# Minibinder designs against PTS sugar transporter subunit IIA

The target is PTS sugar transporter subunit IIA from Eubacteriales.

Target sequence: MMDIASVLKKDRIILDLDAKDKNEALAKLTDLLFESGALNDKDAFLGDVLSREEISTTGIGNGIAIPHGKSLSVKETTVAIGRLKNETEWESVDGKPVKLVVLLAVNEADKTGVHVKLLSNMARKLASEENCKRLLDAKDADEIIKIFGE

Starting binder sequence: MEEELEELGLTKEEIEKLAFYASTLYISLSWRYKRSNDEEENEEDKEEIRFVEQLLRRLEEQV

Predicted starting complex, target first:
Amino acid sequence: MMDIASVLKKDRIILDLDAKDKNEALAKLTDLLFESGALNDKDAFLGDVLSREEISTTGIGNGIAIPHGKSLSVKETTVAIGRLKNETEWESVDGKPVKLVVLLAVNEADKTGVHVKLLSNMARKLASEENCKRLLDAKDADEIIKIFGE
Amino acid sequence: MEEELEELGLTKEEIEKLAFYASTLYISLSWRYKRSNDEEENEEDKEEIRFVEQLLRRLEEQV
Repeated sequence: MMDIASVLKKDRIILDLDAKDKNEALAKLTDLLFESGALNDKDAFLGDVLSREEISTTGIGNGIAIPHGKSLSVKETTVAIGRLKNETEWESVDGKPVKLVVLLAVNEADKTGVHVKLLSNMARKLASEENCKRLLDAKDADEIIKIFGE
Repeated sequence: MEEELEELGLTKEEIEKLAFYASTLYISLSWRYKRSNDEEENEEDKEEIRFVEQLLRRLEEQV
């Protein structure tokens, strides 16, 4: 069983992420995953993420996006969180730019249940607009982790 | 008939996509429910939230 709190790590959270567009934001979050030991092959993982972004809307509204990649390059299913320095154009259900990115990194060898449970757990946390505002206003990575752990 | 239903069963990828869409819908309905002052809309949203939550649970069980 997997929840956000159990996979979230400080070295996979970045506030004030400087990116000029969606692809740069995703590339930098992929670098963060690679540098923190989550990925065997960052180029393969980023390629999968970008391919999925071409065919799906991952902005869920209120300035939040939940893109994902699924790859054998992921050592174990985890998450990278980035809060963008500047709001970024992103395909979103409310037509607004994105400021908070929750990138799911899914190990392709994991059973489908692991991925589905992670999504469900995250959805329950983000269903609270109060939590979303707290994430957007958080001062550091420890606050982000605290909010998901509650 | 059973063999035909198995052939039409959802793939792993389809289940994962459905879980993502259901999760997104659950979030947006929950936000709308909290924002609404309309009693009738609130009851409809509450029913849809229950449905989507049950769907998520069933998707979790399929995998």

Every structure and every effect on binding here is computed from a prediction of the interface, not measured.

## Design 1: K34Q

Within the binder, K34Q increases predicted affinity for the target. K34, on helix 1, has no stable contact, whereas glutamine hydrogen-bonds to the backbone of target A127 and E129. Its amide can both donate and accept hydrogen bonds, which probably suits this exposed backbone. This design becomes the baseline.

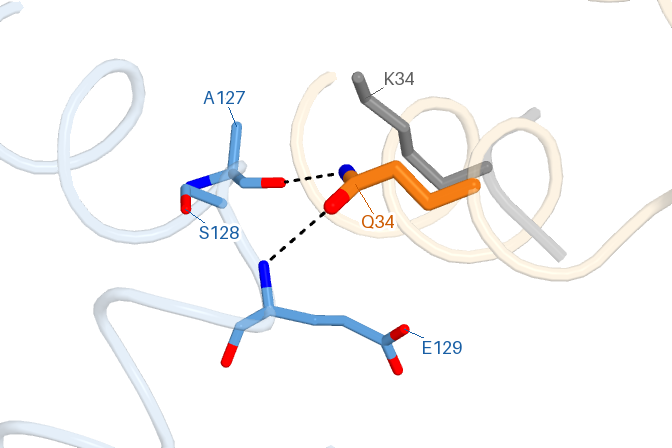
K34Q (old side chain gray, new one orange) beside target A127, S128 and E129 (blue). Only one of the repeated predictions is pictured each time, with dashes for its possible hydrogen bonds; the text counts only contacts that most of the models share.

## Design 2: R35L

Engineered into the baseline, R35L loosens predicted binding. On helix 1, R35 hydrogen-bonds to target N62 and forms a salt bridge with target E129. Leucine still rests against E129 but can make neither polar interaction, a likely reason for the decline. Binder W31 also loses contact with target I60 and G61. R35 stays.

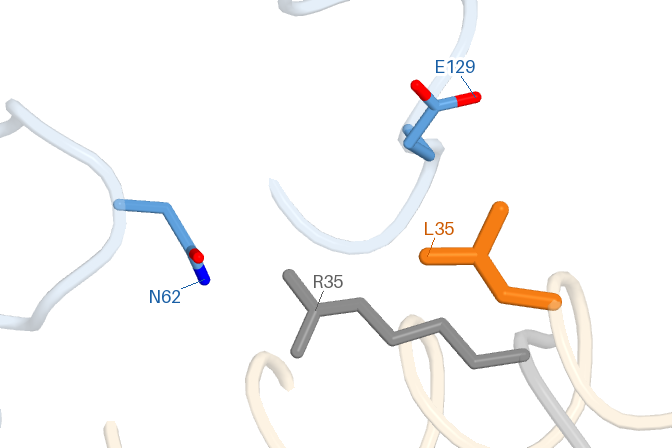
R35L with target N62 and E129.

## Design 3: E16K + R57Q

What E16K + R57Q does to modelled binding is weaken it. On helix 1, the salt bridge from E16 to target K70 gives way to two neighboring positive charges, a plausible penalty. On helix 2, both arginine and glutamine at 57 only graze target R124. Neither mutation is kept.

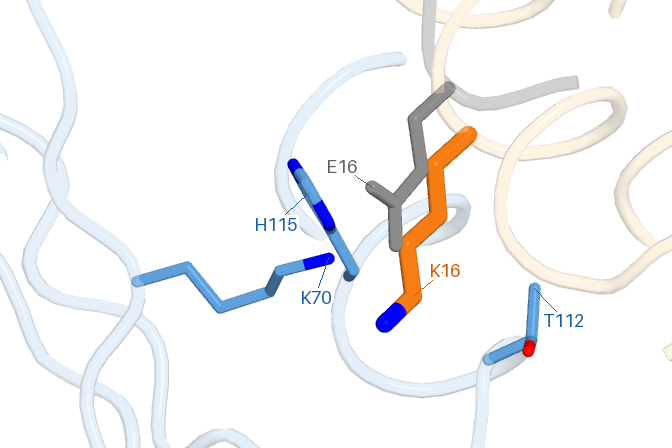
E16K with target K70, T112 and H115.

## Design 4: E16K

Next to the baseline, the E16K variant is predicted to bind far worse. It cannot be placed reliably on the target, so its contacts are unknown. Reversing the charge opposite target K70 is the likely cause, though the contacts do not explain why design 3 suffers less. E16 stays.

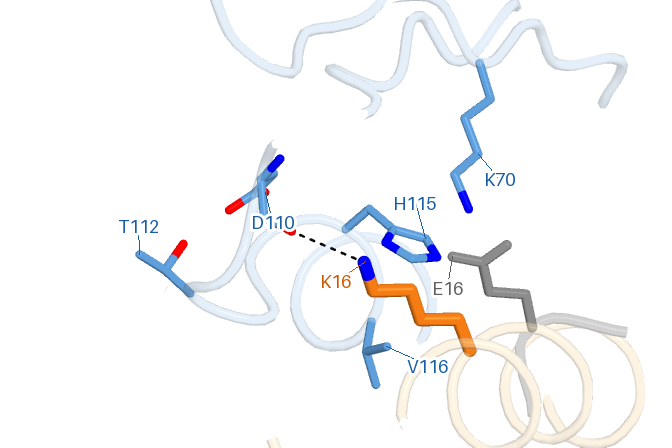
E16K with target K70, D110, T112, H115 and V116.

## Design 5: F20T + T24D + L59W

After F20T + T24D + L59W, the binder is predicted to bind more loosely. On helix 1, F20 lies against target T58, I66 and L119, while threonine meets target H68 instead. D24 largely gives up threonine's contact with target I60, a nonpolar surface that may suit a charge poorly. Position 59 on helix 2 only brushes target V116 either way. The causes cannot be separated, and the baseline stands.

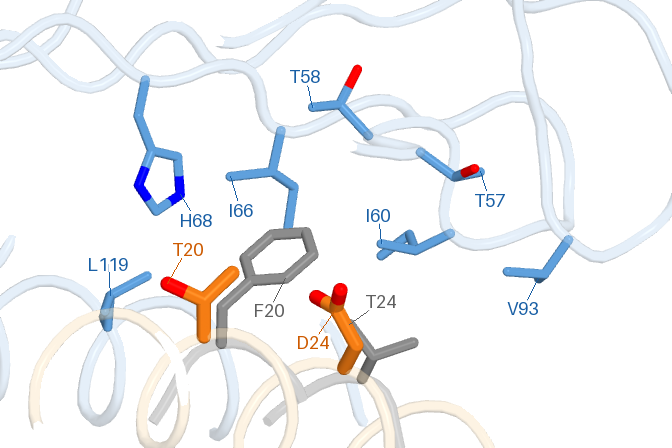
F20T and T24D near target T58, I60, I66, H68 and L119.

## Design 6: I15A + R35S

Together, I15A + R35S decrease the binder's predicted affinity. On helix 1, alanine trades the contact of I15 with target T112 for faint touches on T112 and V116. Serine hardly reaches target E129 and loses arginine's hydrogen bond to target N62. Either shortening could be responsible, and both are dropped.

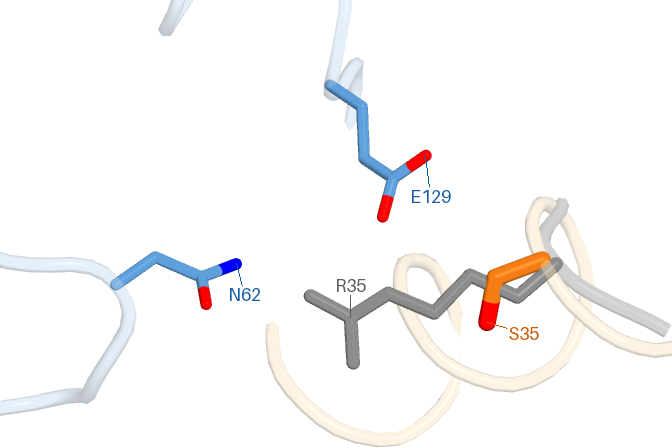
R35S with target N62 and E129.

## Design 7: F20A + R57D

Engineered into the baseline, F20A + R57D roughly preserves predicted binding. Alanine gives up the ring's packing, leaving only a trace of contact with target L119. Meanwhile D57 forms a salt bridge with target R124, as does binder E53. The charge pairing may offset the lost packing, or the ring may contribute little. The baseline is unchanged.

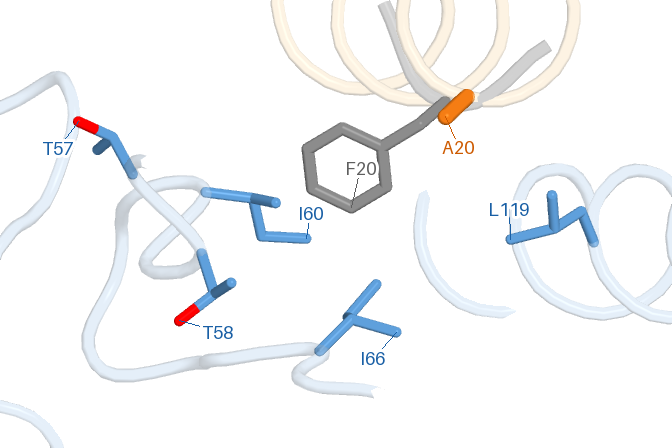
F20A near target T58, I60, I66 and L119.

## Design 8: Y26R + R35Y

What Y26R + R35Y does to predicted binding is weaken it sharply. No dependable complex emerges. In the baseline, Y26 on helix 1 covers target A123, R124 and A127, so arginine there might be repelled by R124. Tyrosine at 35 cannot form a salt bridge with target E129. Either could contribute, and neither is kept.

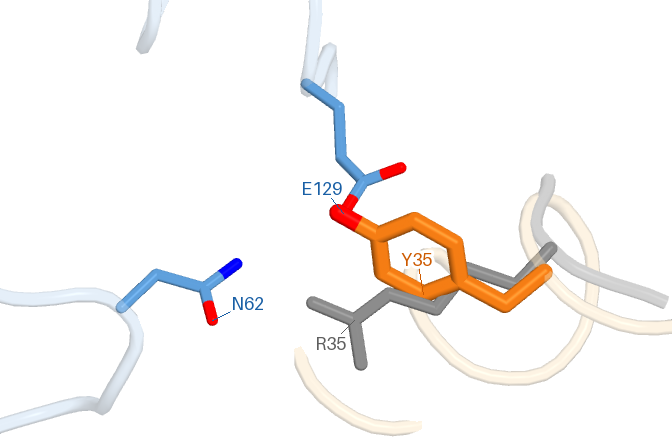
R35Y, laid onto the earlier design's pose, with target N62 and E129.

## Design 9: K12L + L56S

Next to the baseline, K12L + L56S is expected to bind worse. On helix 1, leucine removes a positive charge near target K70 and contacts target K111 instead of T112. Binder I15, E16 and V63 also lose T112. On helix 2, S56 hydrogen-bonds to target S120, which leucine only skims. The contacts do not single out a cause, and the pair is dropped.

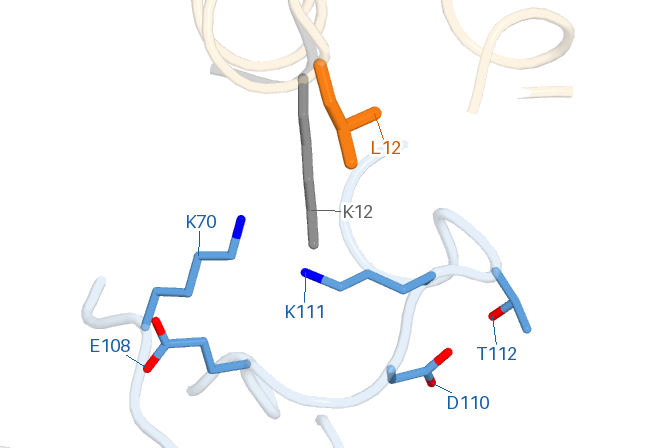
K12L with target K70, D110, K111 and T112.

## Design 10: K12L + S28R

After K12L + S28R, the binder is predicted to bind tighter. L12 again avoids the like charge of target K70 and meets K111, with the same losses at T112. On helix 1, S28 scarcely reaches target I60, while the longer arginine extends to target V93. The contrast with design 9 suggests that R28 helps, S56 hurts, or both, and leaves the effect of L12 alone unknown. This is the new baseline.

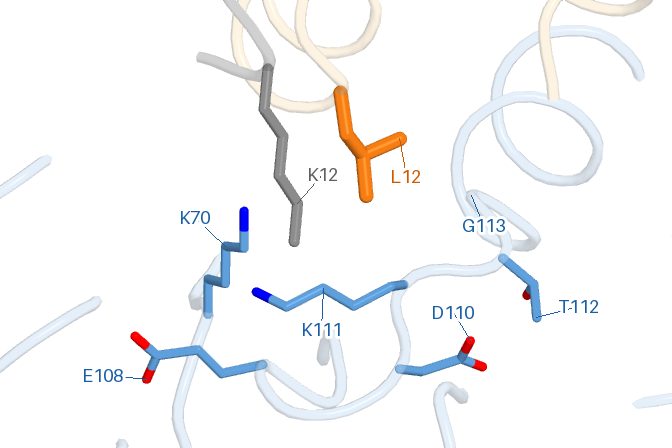
K12L with target K70, K111, T112 and G113.

## Design 11: R35Q

Within the binder, R35Q leaves predicted affinity about the same. Glutamine loses the salt bridge and the bond to target N62, but lies against target E129 and hydrogen-bonds to it. Given the decline with leucine, a polar link to E129 seems to matter more than charge itself. R35 stays in the baseline.

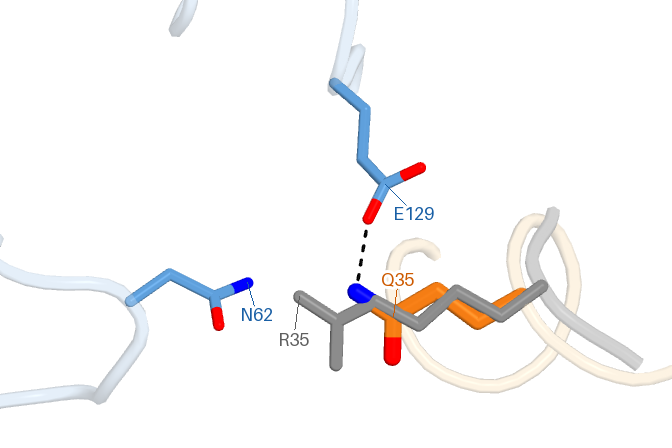
R35Q with target N62 and E129.

## Design 12: R35F + L56D + V63I

Engineered into the baseline, R35F + L56D + V63I greatly loosens predicted binding. The binder's placement is too uncertain to read contacts. Phenylalanine cannot hydrogen-bond to target E129, D56 adds a charge near target S120 and R124, and I63 enlarges the terminal residue that meets target G113, V116 and K117. Their effects cannot be separated, and all are dropped.

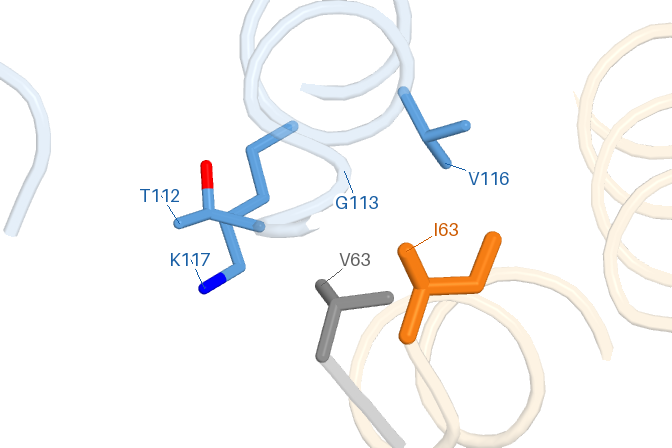
V63I with target T112, G113, V116 and K117.

## Design 13: T24Y

What T24Y does to computed binding is leave it essentially as is. Tyrosine rests against target I60 just as threonine does, with no new partner. The position appears to have room for a ring without benefiting from it. The baseline keeps T24.

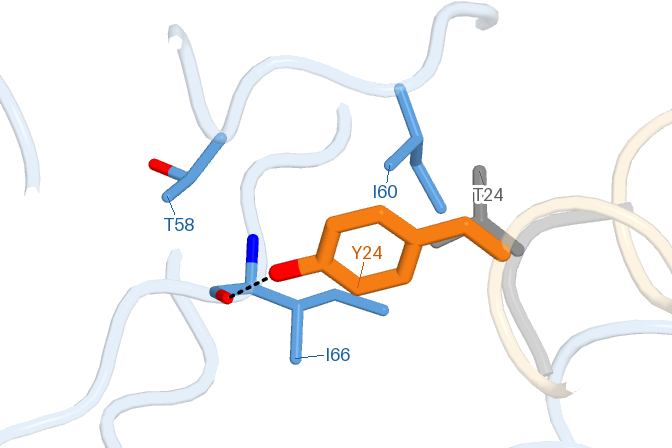
T24Y with target T58, I60 and I66.

## Design 14: Y26F + R28Y + R35K

Next to the baseline, Y26F + R28Y + R35K is predicted to bind worse. F26 retains the contacts with target A123, R124 and A127. Y28 loses target V93 and finds no lasting partner. K35 keeps the salt bridge to target E129 but not the hydrogen bond to N62. The loss at 28 is a plausible cause, though it is not isolated. None is kept.

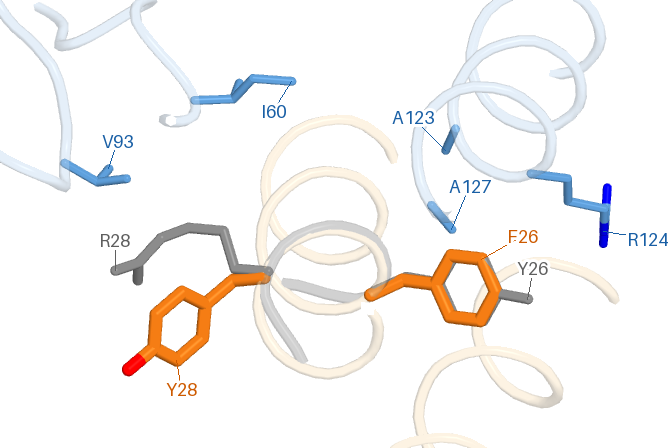
Y26F and R28Y with target I60, V93, A123, R124 and A127.

## Design 15: R28H + L56F

After R28H + L56F, the binder is expected to bind more loosely. H28 keeps target V93 and adds packing and a backbone hydrogen bond with target I60. F56 settles against target L119 and S120. Elsewhere, binder F20, W31 and E60 lose target H68, I64 and K117, respectively, so the local gains may come at the expense of the overall fit. The baseline stands.

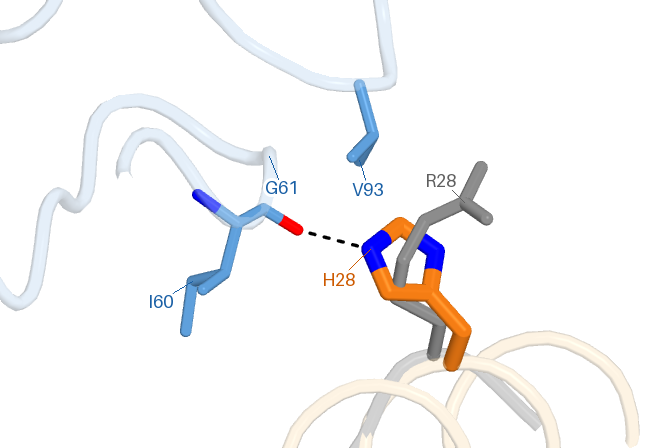
R28H with target I60, G61 and V93.

## Design 16: F20E + T24V + E53D

Together, F20E + T24V + E53D increase the binder's predicted affinity. E20 keeps the ring's contact with target H68, a potential polar partner, but loses target L104 and L119. V24 offers target I60 a fully nonpolar side chain. On helix 2, D53 preserves the salt bridge to target R124. Binder S23 also gains a hydrogen bond to the target L119 backbone, and binder E16 meets target V116. The helix may sit better, but no single mutation can be credited. All three enter the baseline.

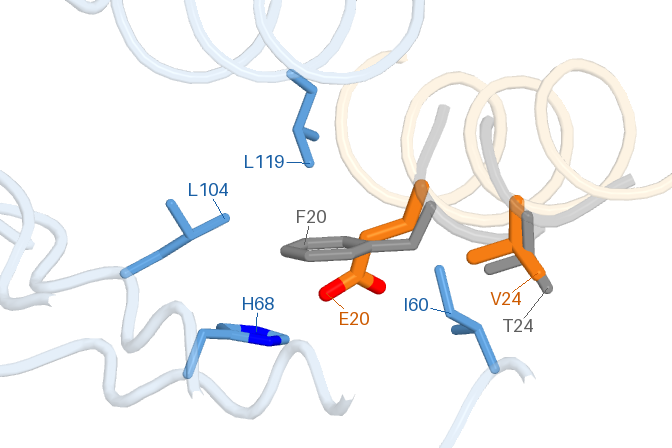
F20E and T24V with target I60, H68, L104 and L119.

## Design 17: L29A + Q54R

Engineered into the baseline, L29A + Q54R roughly preserves predicted binding. Neither position 29 on helix 1 nor 54 on helix 2 makes a persistent target contact before or after, which probably explains the tolerance. The pair is not carried forward.

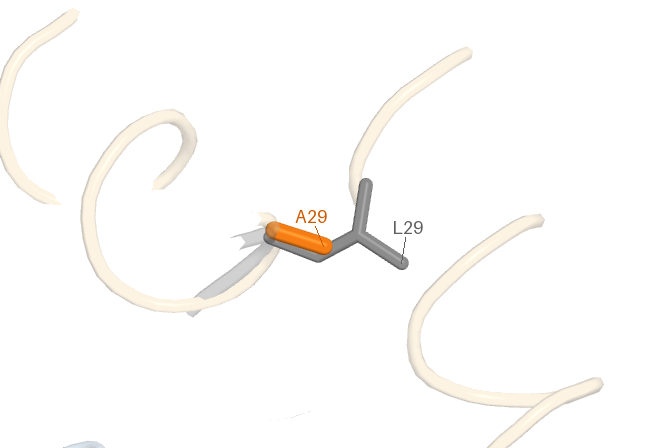
L29A, with no target residue close enough to be drawn.

## Design 18: S30N

What S30N does to modelled binding is leave it about as is. On helix 1, serine and asparagine both sit against target A127, and the amide finds no new hydrogen bond. S30 stays.

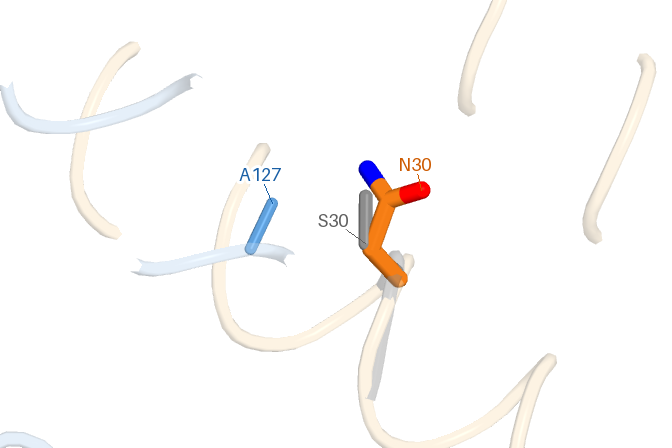
S30N with target A127.

## Design 19: S23M + D53L + L56S

Next to the baseline, S23M + D53L + L56S is expected to bind far worse. On helix 1, methionine exchanges the hydrogen bond to the target L119 backbone for packing against V116, L119, S120 and A123. L53 loses the salt bridge to target R124, and S56 has no stable contact. Binder L12, A19 and I27 lose target K111, V116 and A127, respectively. Methionine may wedge the surfaces apart, but the lost salt bridge could matter too. All are dropped.

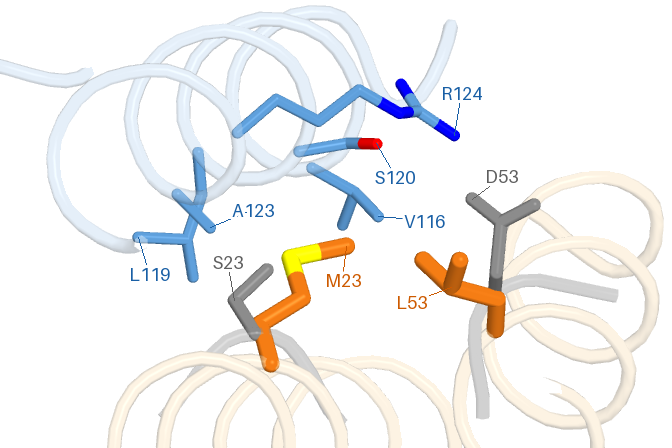
S23M and D53L with target V116, L119, S120, A123 and R124.

## The resulting binder

Design 16 is the best overall, carrying K12L + F20E + T24V + S28R + K34Q + E53D. It is predicted to bind far better than the starting design, with a confidently modelled interface.

Final binder sequence: MEEELEELGLTLEEIEKLAEYASVLYIRLSWRYQRSNDEEENEEDKEEIRFVDQLLRRLEEQV

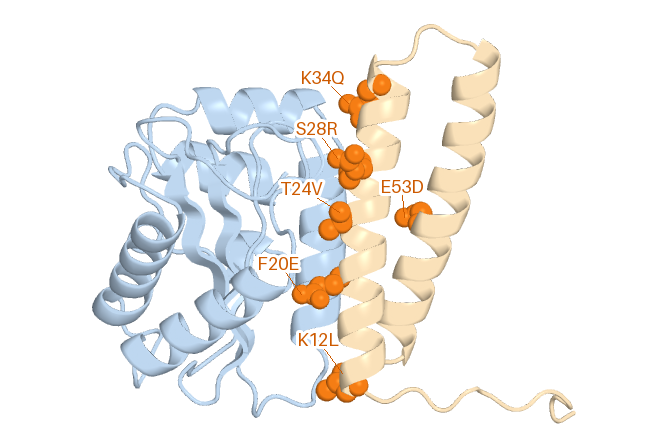
The final complex, with the target pale blue, the binder pale orange and side chains that differ from the start as orange spheres.

## What the target wants from a binder

The predictions favor a nonpolar center on binder helix 1. A19 meets target V116, V24 meets I60, and the ring of Y26 covers A123, R124 and A127. I27 and W31 span target I60, L126 and A127, though neither is tested by mutation.

Around this center, the predictions favor matched polar groups. The clearest cases are an acid at binder 16 facing target K70, glutamine at 34 for the target A127 and E129 backbone, and arginine or glutamine at 35 for E129. Binder D53 and E60 pair with target R124. L12, E20, V24, R28 and D53 are supported only in combination, and position 20 need not be aromatic.

The predictions argue against lysine at binder 16 and leucine at 35. Aromatics or serine at 35, methionine at 23 and every replacement of L56 appear only in combinations predicted to be weaker, so they warrant caution without individual blame. Extra contacts from a bulkier side chain are no guarantee of tighter predicted binding, especially when other contacts are lost.